The target is an alpha/beta hydrolase family protein from Bacillota.

Target sequence: MKIACFFPGIGYTADRPLLYYSRKIAKEAGYEIKIVPYGGFESGIFGDSDKMRKAFDTALGQTEEILKDIVFDKYDDILFVSKSVGTAVSSYYADVKKLKIRNVLYTPVPQTMPLIKNEGIIFHGTADPWYEHDAFMADVKDKDFRYYLTEGGDHSLETGDMDRDFDNLKEIMRITEKYIKTDRKH

Starting antibody Fv, numbered sequentially along each chain: VH: EVQLVQSGAEVKKPGESLKISCKGSGYSISKSFLGWVRQMPGEGLEWLGIIYPEDSEKKYSPSFQGQVTISVDKSINTAYLHWSSLKASDTAMYFCARVLMVSEVLFSLGGVFDPWGQGTLVTVSS VL: EIQMTQSPSTLSASVGDRVTITCRASQSISDVLAWYQQKPGKAPKLLIYKASTLRSGVPSRFSASGSGTEFTLTISGLQPDDFATYYCQQYYSVEAAFGQGTKVEIK

Co-folded model of the target and the binder:
Amino acid sequence: MKIACFFPGIGYTADRPLLYYSRKIAKEAGYEIKIVPYGGFESGIFGDSDKMRKAFDTALGQTEEILKDIVFDKYDDILFVSKSVGTAVSSYYADVKKLKIRNVLYTPVPQTMPLIKNEGIIFHGTADPWYEHDAFMADVKDKDFRYYLTEGGDHSLETGDMDRDFDNLKEIMRITEKYIKTDRKH
Amino acid sequence: EVQLVQSGAEVKKPGESLKISCKGSGYSISKSFLGWVRQMPGEGLEWLGIIYPEDSEKKYSPSFQGQVTISVDKSINTAYLHWSSLKASDTAMYFCARVLMVSEVLFSLGGVFDPWGQGTLVTVSS
Amino acid sequence: EIQMTQSPSTLSASVGDRVTITCRASQSISDVLAWYQQKPGKAPKLLIYKASTLRSGVPSRFSASGSGTEFTLTISGLQPDDFATYYCQQYYSVEAAFGQGTKVEIK
């Protein structure tokens, strides 16, 4: 039995391209699909550490509630696919629950990197304002992480050039598909 | 190649309004964090505020809340610092800077400044 | 509010010297500290972030260490280009706070 759990960002829902196509790939590969659509966040979180802590704790609590009936021990393959702040939420949840999973991490924030305890692949945009590129490279150098770069890509792995963005999305999804369907050993 | 080019020096009188600019080159300021920092004559660096134009999110230093406005015109890749009524104590060098998110500490939400604009000297004389 | 205190305010040194600048935070900021160099009439330049990580293109004679509340910047083998004012900055909170600066002067 195979299960894939999807952890969106705050403004990047599971219907946005990276997560939408990842869900279709996982479904075609025979995964049971679970979406973790946390919400109910206070306004004015930007620049407020106490509100951000409460938002994170709320997201973890919602994650626990949404996933409470899943007996993960019954699954041979547990896939977590996450975006932005969802990369931190999913990594923390997996560690606390002591899960053995595979990761697809789209545009992690720097705070995610110390939390990653499982194998996976990471996608980073070289122009991502939420994670400076040279800092990302320094962080992955010591961790032996598998990563892929989108040159000029922002926090959505997009450059603003439609033709480049379609080509980049196709490449990103091809890499993700190969990982989900065939790259099960590391 | 990423640059911030600021508007020229200003000489103003107390009570006048002023808007100084910071134009991005080699990147989109609307999809990045941008901060403003003040340096009074012979003094150190003082943070004024930050904007993330993509989400229209702003935060100001408590000392400057209500005294200045930070804004961005996305169509010309330009950020602004705007005073509705200048005071002599506003005499300073003003820098804009791109803010880079690099903290690995959970709930640490600040960033470092790189690159900086060349600065705009504002002189307010009575 | 997190306050940053630098010492010394001014130090005199010669080319080739090793100099050390200290920065103290009013509360623990983990390793979330940066160092900047500023020359007269110029904008600051980022040297170091995460307490000890050199920004790309910064000479290896610059090094730094610290965690919690105490941080140091060291310049080993001072060069003529290094005579400037140095600032520490906490970026633990969105509200950045800078030290008051340390001026490194010739002799």
């Amino acid at each position: 039995m195979k299960i894939a759990c999807f952890f969106p960002g705050i403004g990047y829902t599971a219907d946005r391209p990276l997560l939408y196509y990842s869900r279709k790939i996982a479904k075609e590969a025979g995964y049971e699909i679970k979406i973790v659509p946390y919400g109910g966040f206070e306004s004015g979180i930007f620049g407020d550490s106490d509100k951000m802590r409460k938002a994170f704790d709320t997201a973890l609590g919602q994650t626990e509630e949404i996933l409470k009936d899943i007996v993960f021990d019954k699954y041979d393959d547990i896939l977590f696919v996450s975006k932005s702040v969802g990369t931190a939420v999913s990594s923390y949840y997996a560690d606390v629950k002591k899960l053995k999973i595979r990761n697809v991490l789209y545009t992690p924030v720097p705070q995610t990197m110390p939390l990653i305890k499982n194998e996976g692949i990471i996608f980073h945009g070289t122009a991502d304002p939420w994670y400076e590129h040279d800092a990302f490279m320094a962080d992955v150098k010591d961790k032996d992480f598998r990563y892929y770069l989108t040159e000029g890509g922002d926090h959505s792995l997009e450059t603003g050039d439609m033709d480049r963005d379609f080509d980049n999305l196709k490449e990103i999804m091809r890499i993700t598909e190969k990982y989900i369907k065939t790259d099960r050993k590391h | 190649e990423v640059q911030l080019v600021q508007s020229g020096a200003e000489v103003k009188k107390p009570g006048e309004s002023l808007k100084i600019s910071c134009k991005g080159s080699g990147y989109s300021i609307s999809k990045s964090f941008l901060g403003w920092v003040r340096q009074m004559p012979g003094e150190g660096l003082e943070w004024l505020g930050i904007i993330y134009p993509e989400d229209s999110e702003k935060k100001y230093s408590p000392s400057f809340q209500g005294q200045v406005t930070i804004s961005v015109d996305k169509s010309i890749n330009t950020a602004y610092l705007h005073w509705s009524s200048l005071k002599a104590s506003d005499t300073a060098m003003y820098f804009c800077a791109r803010v880079l998110m690099v903290s690995e500490v959970l709930f640490s939400l600040g960033g470092v400044f790189d690159p900086w604009g060349q600065g705009t000297l504002v002189t307010v004389s009575s | 509010e997190i306050q940053m205190t630098q010492s010394p305010s001014t130090l005199s040194a010669s080319v080739g010297d090793r100099v050390t600048i200290t920065c103290r935070a009013s509360q623990s900021i983990s390793d979330v500290l940066a160092w900047y160099q500023q020359k007269p009439g110029k904008a600051p330049k980022l040297l170091i972030y995460k307490a000890s990580t050199l920004r790309s293109g910064v000479p290896s004679r610059f090094s730094a260490s610290g965690s919690g509340t105490e941080f140091t910047l060291t310049i080993s083998g001072l060069q003529p280009d290094d005579f400037a004012t140095y600032y520490c900055q906490q970026y633990y909170s969105v509200e950045a706070a800078f030290g008051q600066g340390t001026k490194v002067e010739i002799k």

Every structure and outcome here reflects a prediction model's view of the interface, and none is a laboratory measurement.

## Step 1

Q: Is light-chain p.Arg55Thr predicted to damage the interface with the target?

A: Yes, binding likely suffers greatly. Arg55, in CDR-L2, forms salt bridges with the target's Glu132 and Asp134, whereas threonine makes no lasting contact. A short, neutral side chain probably cannot serve this acidic patch. The starting design remains the parent sequence.

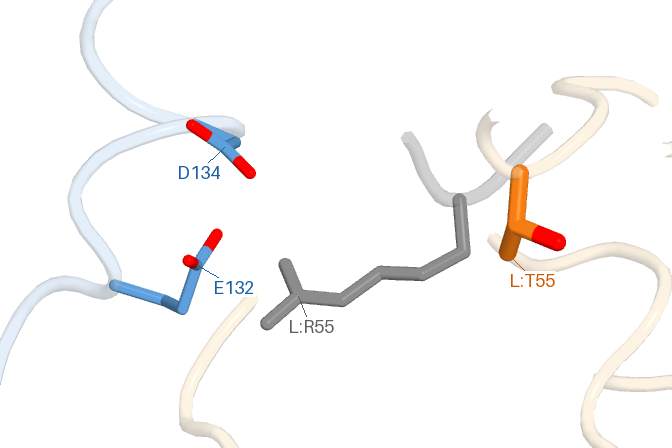
Light-chain p.Arg55Thr beside target Glu132 and Asp134, with the old side chain gray, the new one orange and target residues blue. These views use one predicted model apiece and draw its polar contacts as dashes; some don't hold up in repeat predictions, and the text doesn't count them.

## Step 2

Q: Would heavy-chain p.Met101Ile help or hurt the interaction?

A: Hurt, and badly, the prediction says. Met101, in CDR-H3, rests against the target's Trp130 and makes a backbone-to-backbone hydrogen bond with its Glu132. With isoleucine, the antibody has no reliable placement. Both residues are hydrophobic, so methionine's flexible, unbranched shape may be what matters.

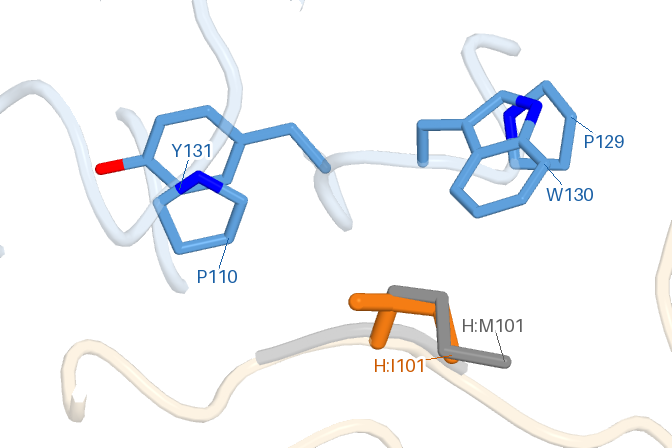
Heavy-chain p.Met101Ile with target Pro110, Pro129, Trp130 and Tyr131.

## Step 3

Q: What is the predicted effect of heavy-chain p.Phe107Arg on complex formation?

A: Complex formation is predicted to be disfavoured. Phe107, in CDR-H3, lies against the target's helical Met52, Arg53 and Phe56, while its backbone hydrogen-bonds to target Ser49. With arginine, the antibody docks differently and this position meets target Pro110 instead. A positive charge probably suits the largely hydrophobic patch poorly, especially beside Arg53.

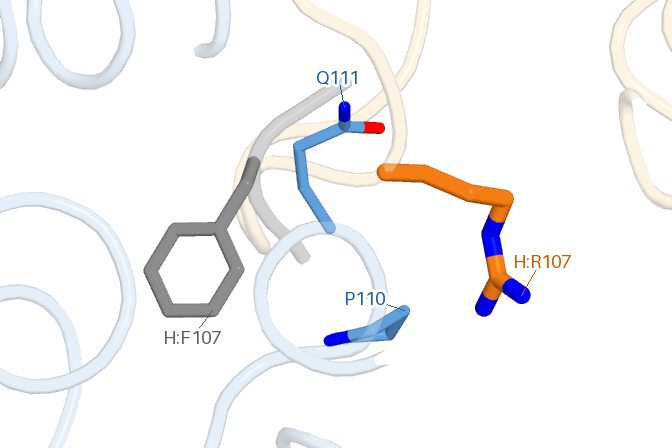
Heavy-chain p.Phe107Arg with target Pro110 and Gln111, the old binder overlaid on the new pose.

## Step 4

Q: Is heavy-chain p.Leu109Pro expected to strengthen binding?

A: Yes, predicted binding strengthens. Leu109, in CDR-H3, touches the target's Gly47, Asp48 and Met52, and proline keeps only Gly47 and Met52. Hydrogen bonds from heavy-chain Tyr52 to target Trp130 and from heavy-chain Lys59 to the target's Gly47 backbone also disappear. The contacts therefore do not explain the gain, though proline may steady the loop in a useful shape. This variant becomes the parent sequence.

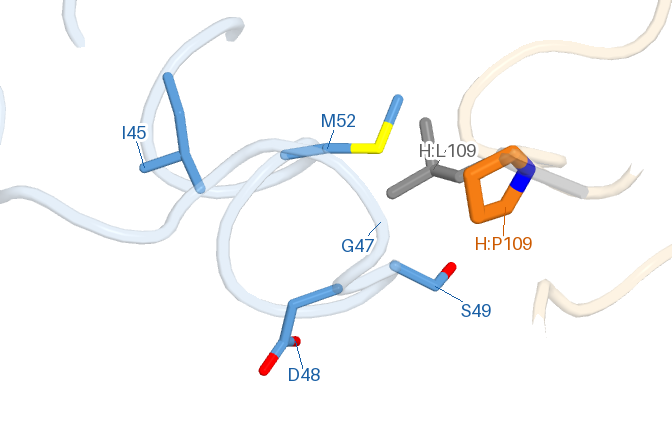
Heavy-chain p.Leu109Pro with target Ile45, Gly47, Asp48, Ser49 and Met52.

## Step 5

Q: Does the heavy-chain p.Ser103Trp variant lose or gain predicted affinity relative to the parent sequence?

A: It loses much of its predicted affinity. Ser103, in CDR-H3, hydrogen-bonds through its backbone to the target's Gln111. With tryptophan, the model cannot settle on a binding arrangement. The large ring may crowd the loop away from the target.

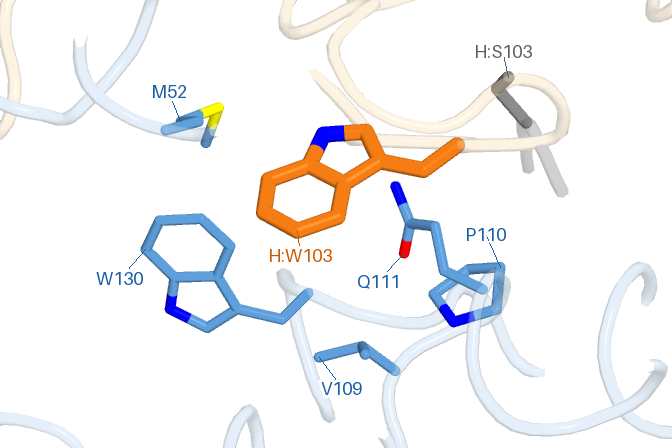
Heavy-chain p.Ser103Trp with target Met52, Val109, Pro110, Gln111 and Trp130.

## Step 6

Q: Is heavy-chain p.Leu106Val likely to damage the interface?

A: Yes, a severe loss of binding is predicted. In the parent sequence, Leu106 of CDR-H3 leans on the target's Gln111. Valine leaves the docking uncertain, perhaps because its shorter side chain, branched next to the backbone, cannot reproduce leucine's fit.

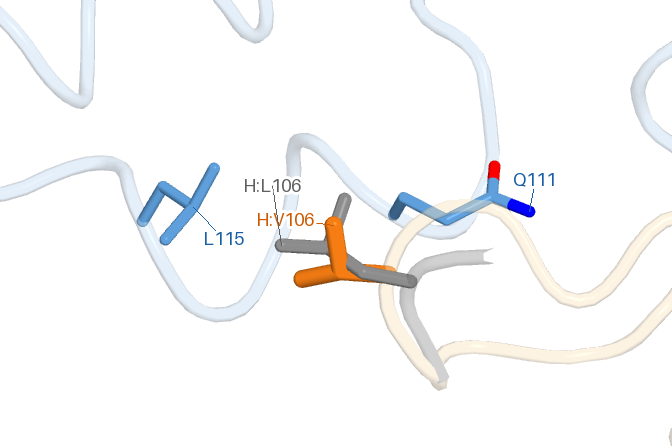
Heavy-chain p.Leu106Val with target Gln111 and Leu115.

## Step 7

Q: Would heavy-chain p.Glu104Tyr help or hurt the interaction?

A: It is expected to hurt a great deal. Glu104, in CDR-H3, sits against the target's Pro110 and Pro114, close to the like charge of target Asp139. Tyrosine removes that charge, yet no dependable complex emerges. A rigid ring may not fit where a slender side chain does.

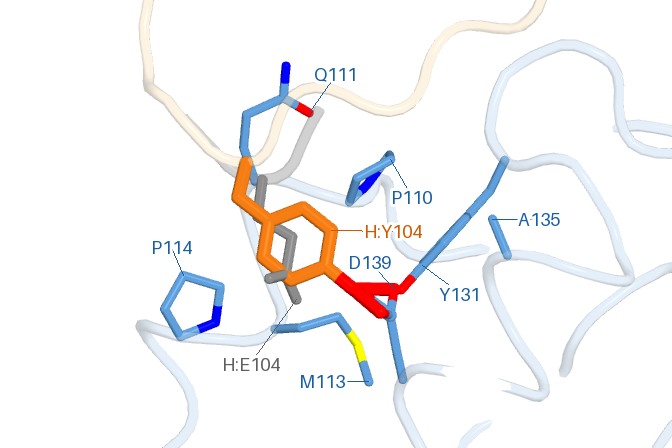
Heavy-chain p.Glu104Tyr with target Pro110, Gln111, Met113, Pro114, Tyr131, Ala135 and Asp139.

## Step 8

Q: How is light-chain p.Lys50Tyr predicted to affect complex formation?

A: Complex formation is predicted to be strongly disfavoured. Lys50, in CDR-L2, forms a salt bridge with the target's Asp139. Tyrosine cannot supply that charge pairing, which plausibly explains why the antibody no longer finds a clear position.

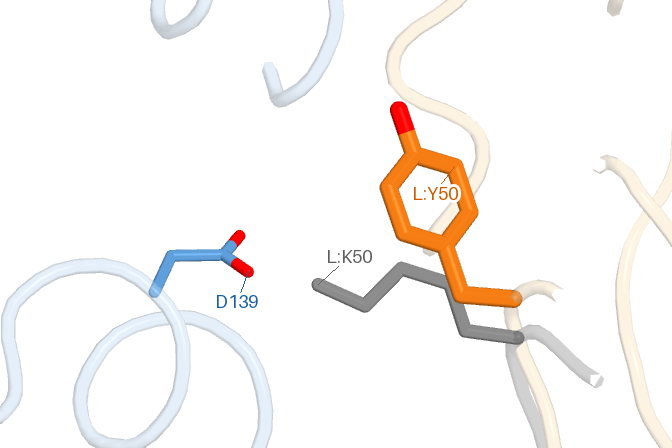
Light-chain p.Lys50Tyr with target Asp139.

## Step 9

Q: Is heavy-chain p.Glu104Lys expected to strengthen binding?

A: No, predicted binding gets weaker. Lysine keeps glutamate's contacts with the target's Pro110 and Pro114 and replaces the like-charge pairing with a salt bridge to Asp139. Elsewhere, light-chain Tyr49 loses touch with target Ala135, and heavy-chain Lys59 trades packing against target Gly47 for a hydrogen bond to its backbone. Light-chain Lys50 already pairs with Asp139, so a second positive charge may be unwelcome.

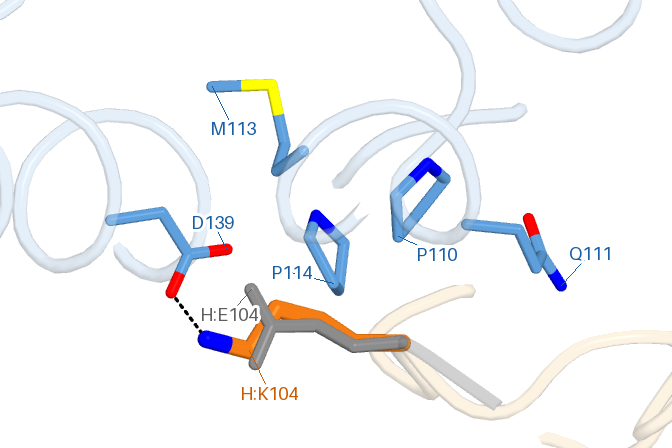
Heavy-chain p.Glu104Lys with target Pro110, Gln111, Met113, Pro114 and Asp139.

## Step 10

Q: Does the heavy-chain p.Ser103Tyr variant lose or gain predicted affinity?

A: Predicted affinity falls sharply. The parent sequence has a hydrogen bond from the Ser103 backbone to target Gln111, but the tyrosine variant cannot be placed with any certainty. Together with the tryptophan result, this suggests too little room for an aromatic ring.

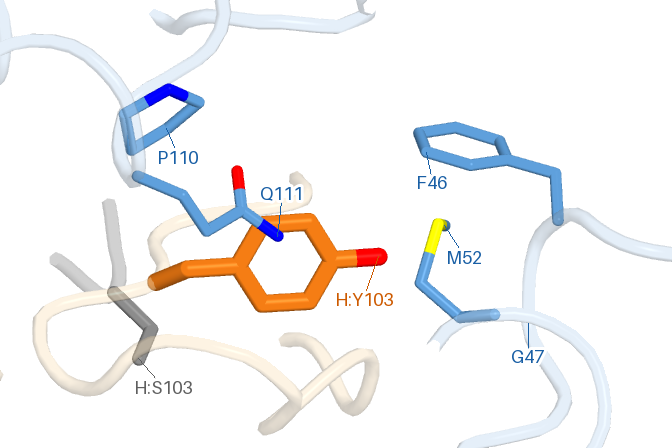
Heavy-chain p.Ser103Tyr with target Phe46, Gly47, Met52, Pro110 and Gln111.

## Step 11

Q: Is heavy-chain p.Met101Gly predicted to damage the interface?

A: Yes, binding likely suffers heavily. Glycine has no side chain to lay against target Trp130 and may loosen the backbone that bonds to target Glu132. As with isoleucine, the docking is unresolved, suggesting that methionine's reach and shape both count.

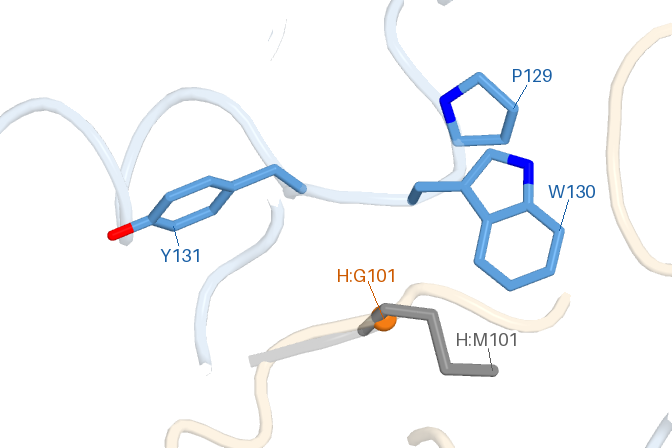
Heavy-chain p.Met101Gly with target Pro129, Trp130 and Tyr131.

## Step 12

Q: Would heavy-chain p.Leu106Trp help or hurt the interaction?

A: Hurt, by a wide margin in the prediction. Leucine touches the target's Gln111, while tryptophan also reaches its Phe56, Ala88 and Leu115, and heavy-chain Phe107 gains packing against target Ser49. These added contacts do not account for the loss. Since both valine and tryptophan fare badly, the position seems to need leucine's particular size and shape.

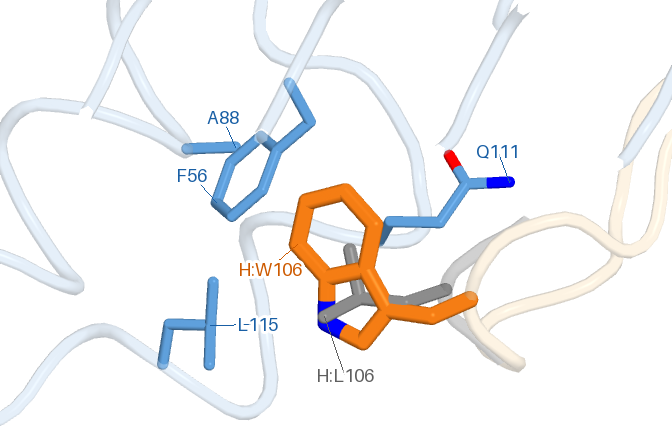
Heavy-chain p.Leu106Trp with target Phe56, Ala88, Gln111 and Leu115.

## Step 13

Q: What is the predicted effect of heavy-chain p.Glu104Gln on complex formation?

A: Complex formation is predicted to be favoured. Glutamine preserves the contacts with the target's Pro110 and Pro114 and hydrogen-bonds to its Asp139, where glutamate brought a like charge. It probably relieves repulsion without adding tyrosine's bulk or lysine's positive charge. This variant, which also carries heavy-chain p.Leu109Pro, becomes the parent sequence.

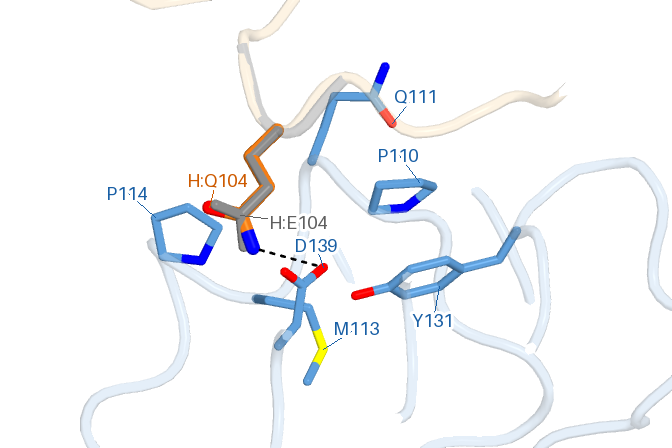
Heavy-chain p.Glu104Gln with target Pro110, Gln111, Met113, Pro114, Tyr131 and Asp139.

## Step 14

Q: Is heavy-chain p.Phe33Lys expected to strengthen binding?

A: No, predicted binding gets much weaker. Phe33, in CDR-H1, nestles against the target's Phe46, Pro129 and Trp130. Lysine retains Trp130 and hydrogen-bonds to the Phe46 backbone, but no longer packs against Phe46 or Pro129. Heavy-chain Pro109 gains target Ser49, while heavy-chain Lys59, Met101 and Val102 lose contacts with target Gly47, Glu132 and Ala135, respectively. A charged chain seems a poor substitute for a ring in this hydrophobic cluster.

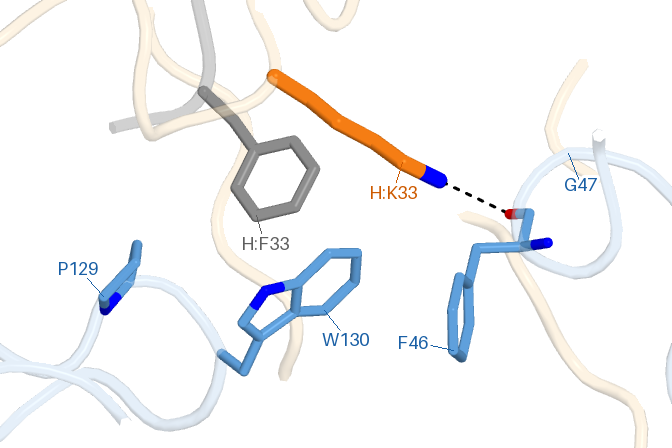
Heavy-chain p.Phe33Lys with target Phe46, Gly47, Pro129 and Trp130.

## Step 15

Q: Does the heavy-chain p.Ile50Thr variant lose or gain predicted affinity?

A: Neither, as predicted affinity stays about the same. At this CDR-H2 position both residues touch the target's Phe46, perhaps because they share a similar branched shape. Light-chain Arg55 also regains a salt bridge with target Asp134, without evident benefit. The parent sequence keeps isoleucine.

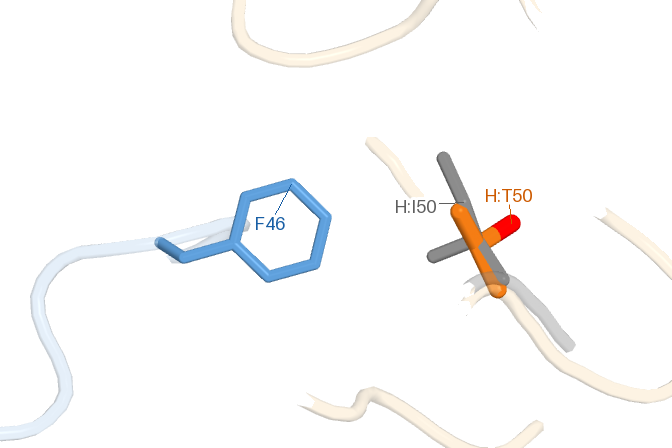
Heavy-chain p.Ile50Thr with target Phe46.

## Step 16

Q: Is heavy-chain p.Phe33His likely to damage the interface?

A: Yes, binding likely suffers, though less than with lysine. Histidine keeps the target's Phe46 and Trp130 but loses its Pro129. On the heavy chain, Ser32 now touches that proline, the Lys31 backbone hydrogen-bonds to target Trp130, Glu57 hydrogen-bonds to target Ser43, and Lys59 stops packing against target Gly47. A smaller, more polar ring appears to replace phenylalanine only in part.

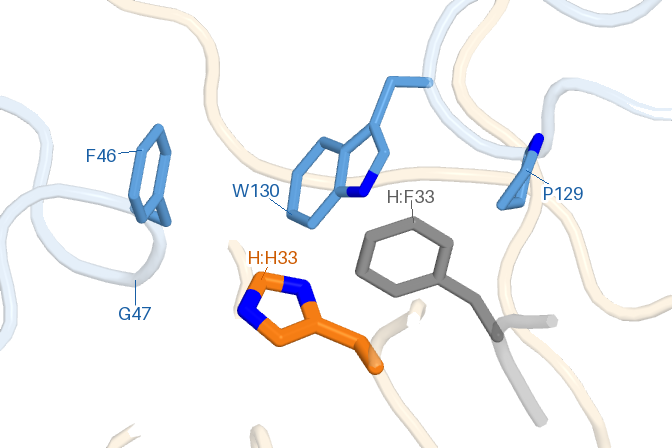
Heavy-chain p.Phe33His with target Phe46, Gly47, Pro129 and Trp130.

## Step 17

Q: Would heavy-chain p.Val105Ile help or hurt the interaction?

A: It is predicted to hurt. At this CDR-H3 position, valine and isoleucine each only graze the target's Gln111, so the contacts leave the loss unexplained. The parent sequence keeps valine.

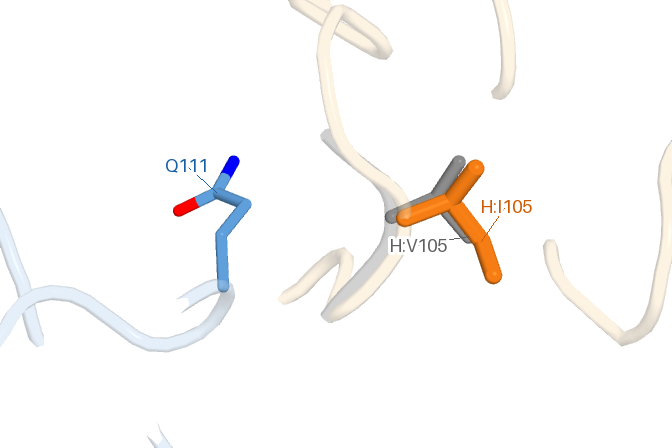
Heavy-chain p.Val105Ile with target Gln111.

## The resulting design

The best design carries heavy-chain p.Leu109Pro and p.Glu104Gln. It is predicted to bind far better than the starting antibody, with a confidently modelled interface.

Final sequence: VH: EVQLVQSGAEVKKPGESLKISCKGSGYSISKSFLGWVRQMPGEGLEWLGIIYPEDSEKKYSPSFQGQVTISVDKSINTAYLHWSSLKASDTAMYFCARVLMVSQVLFSPGGVFDPWGQGTLVTVSS VL: EIQMTQSPSTLSASVGDRVTITCRASQSISDVLAWYQQKPGKAPKLLIYKASTLRSGVPSRFSASGSGTEFTLTISGLQPDDFATYYCQQYYSVEAAFGQGTKVEIK

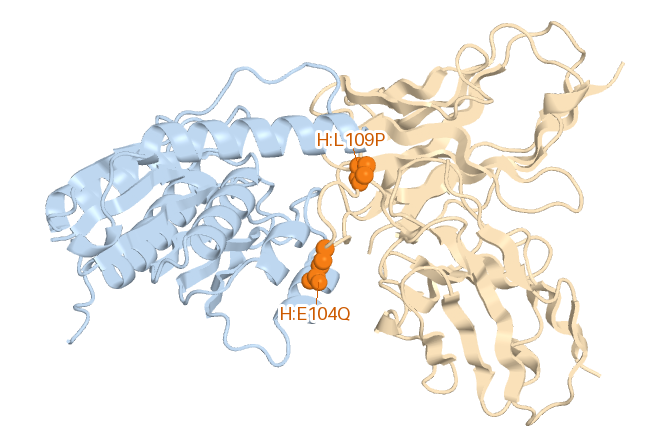
The whole final complex, with the target pale blue, the binder pale orange and the side chains that differ from the start as orange spheres.

## What this target wants from a binder

The predictions favour hydrophobic, aromatic side chains at two sites: heavy-chain Phe33 against the target's Phe46, Pro129 and Trp130, supported by heavy-chain Tyr52, and heavy-chain Phe107 against the target's Met52, Arg53 and Phe56. Heavy-chain position 50, beside target Phe46, accepts isoleucine or threonine.

CDR-H3 carries much of the interface and appears sensitive to shape. The predictions favour flexible Met101, small Ser103, Val105, medium-sized Leu106 and rigid Pro109. At heavy-chain position 104, they prefer neutral glutamine, which hydrogen-bonds to target Asp139, over glutamate, lysine or tyrosine.

The target's acidic residues appear to want positive partners on the light chain. Lys50 pairs with Asp139, and Arg55 seems worth keeping, although its initial salt bridges to Glu132 and Asp134 are not evident in the final model.

The predictions argue against removing those light-chain charges, putting polar or charged residues in place of the two phenylalanines, or adding aromatic bulk at heavy-chain positions 103, 104 and 106. Extra contacts or a new salt bridge do not by themselves mean better predicted binding.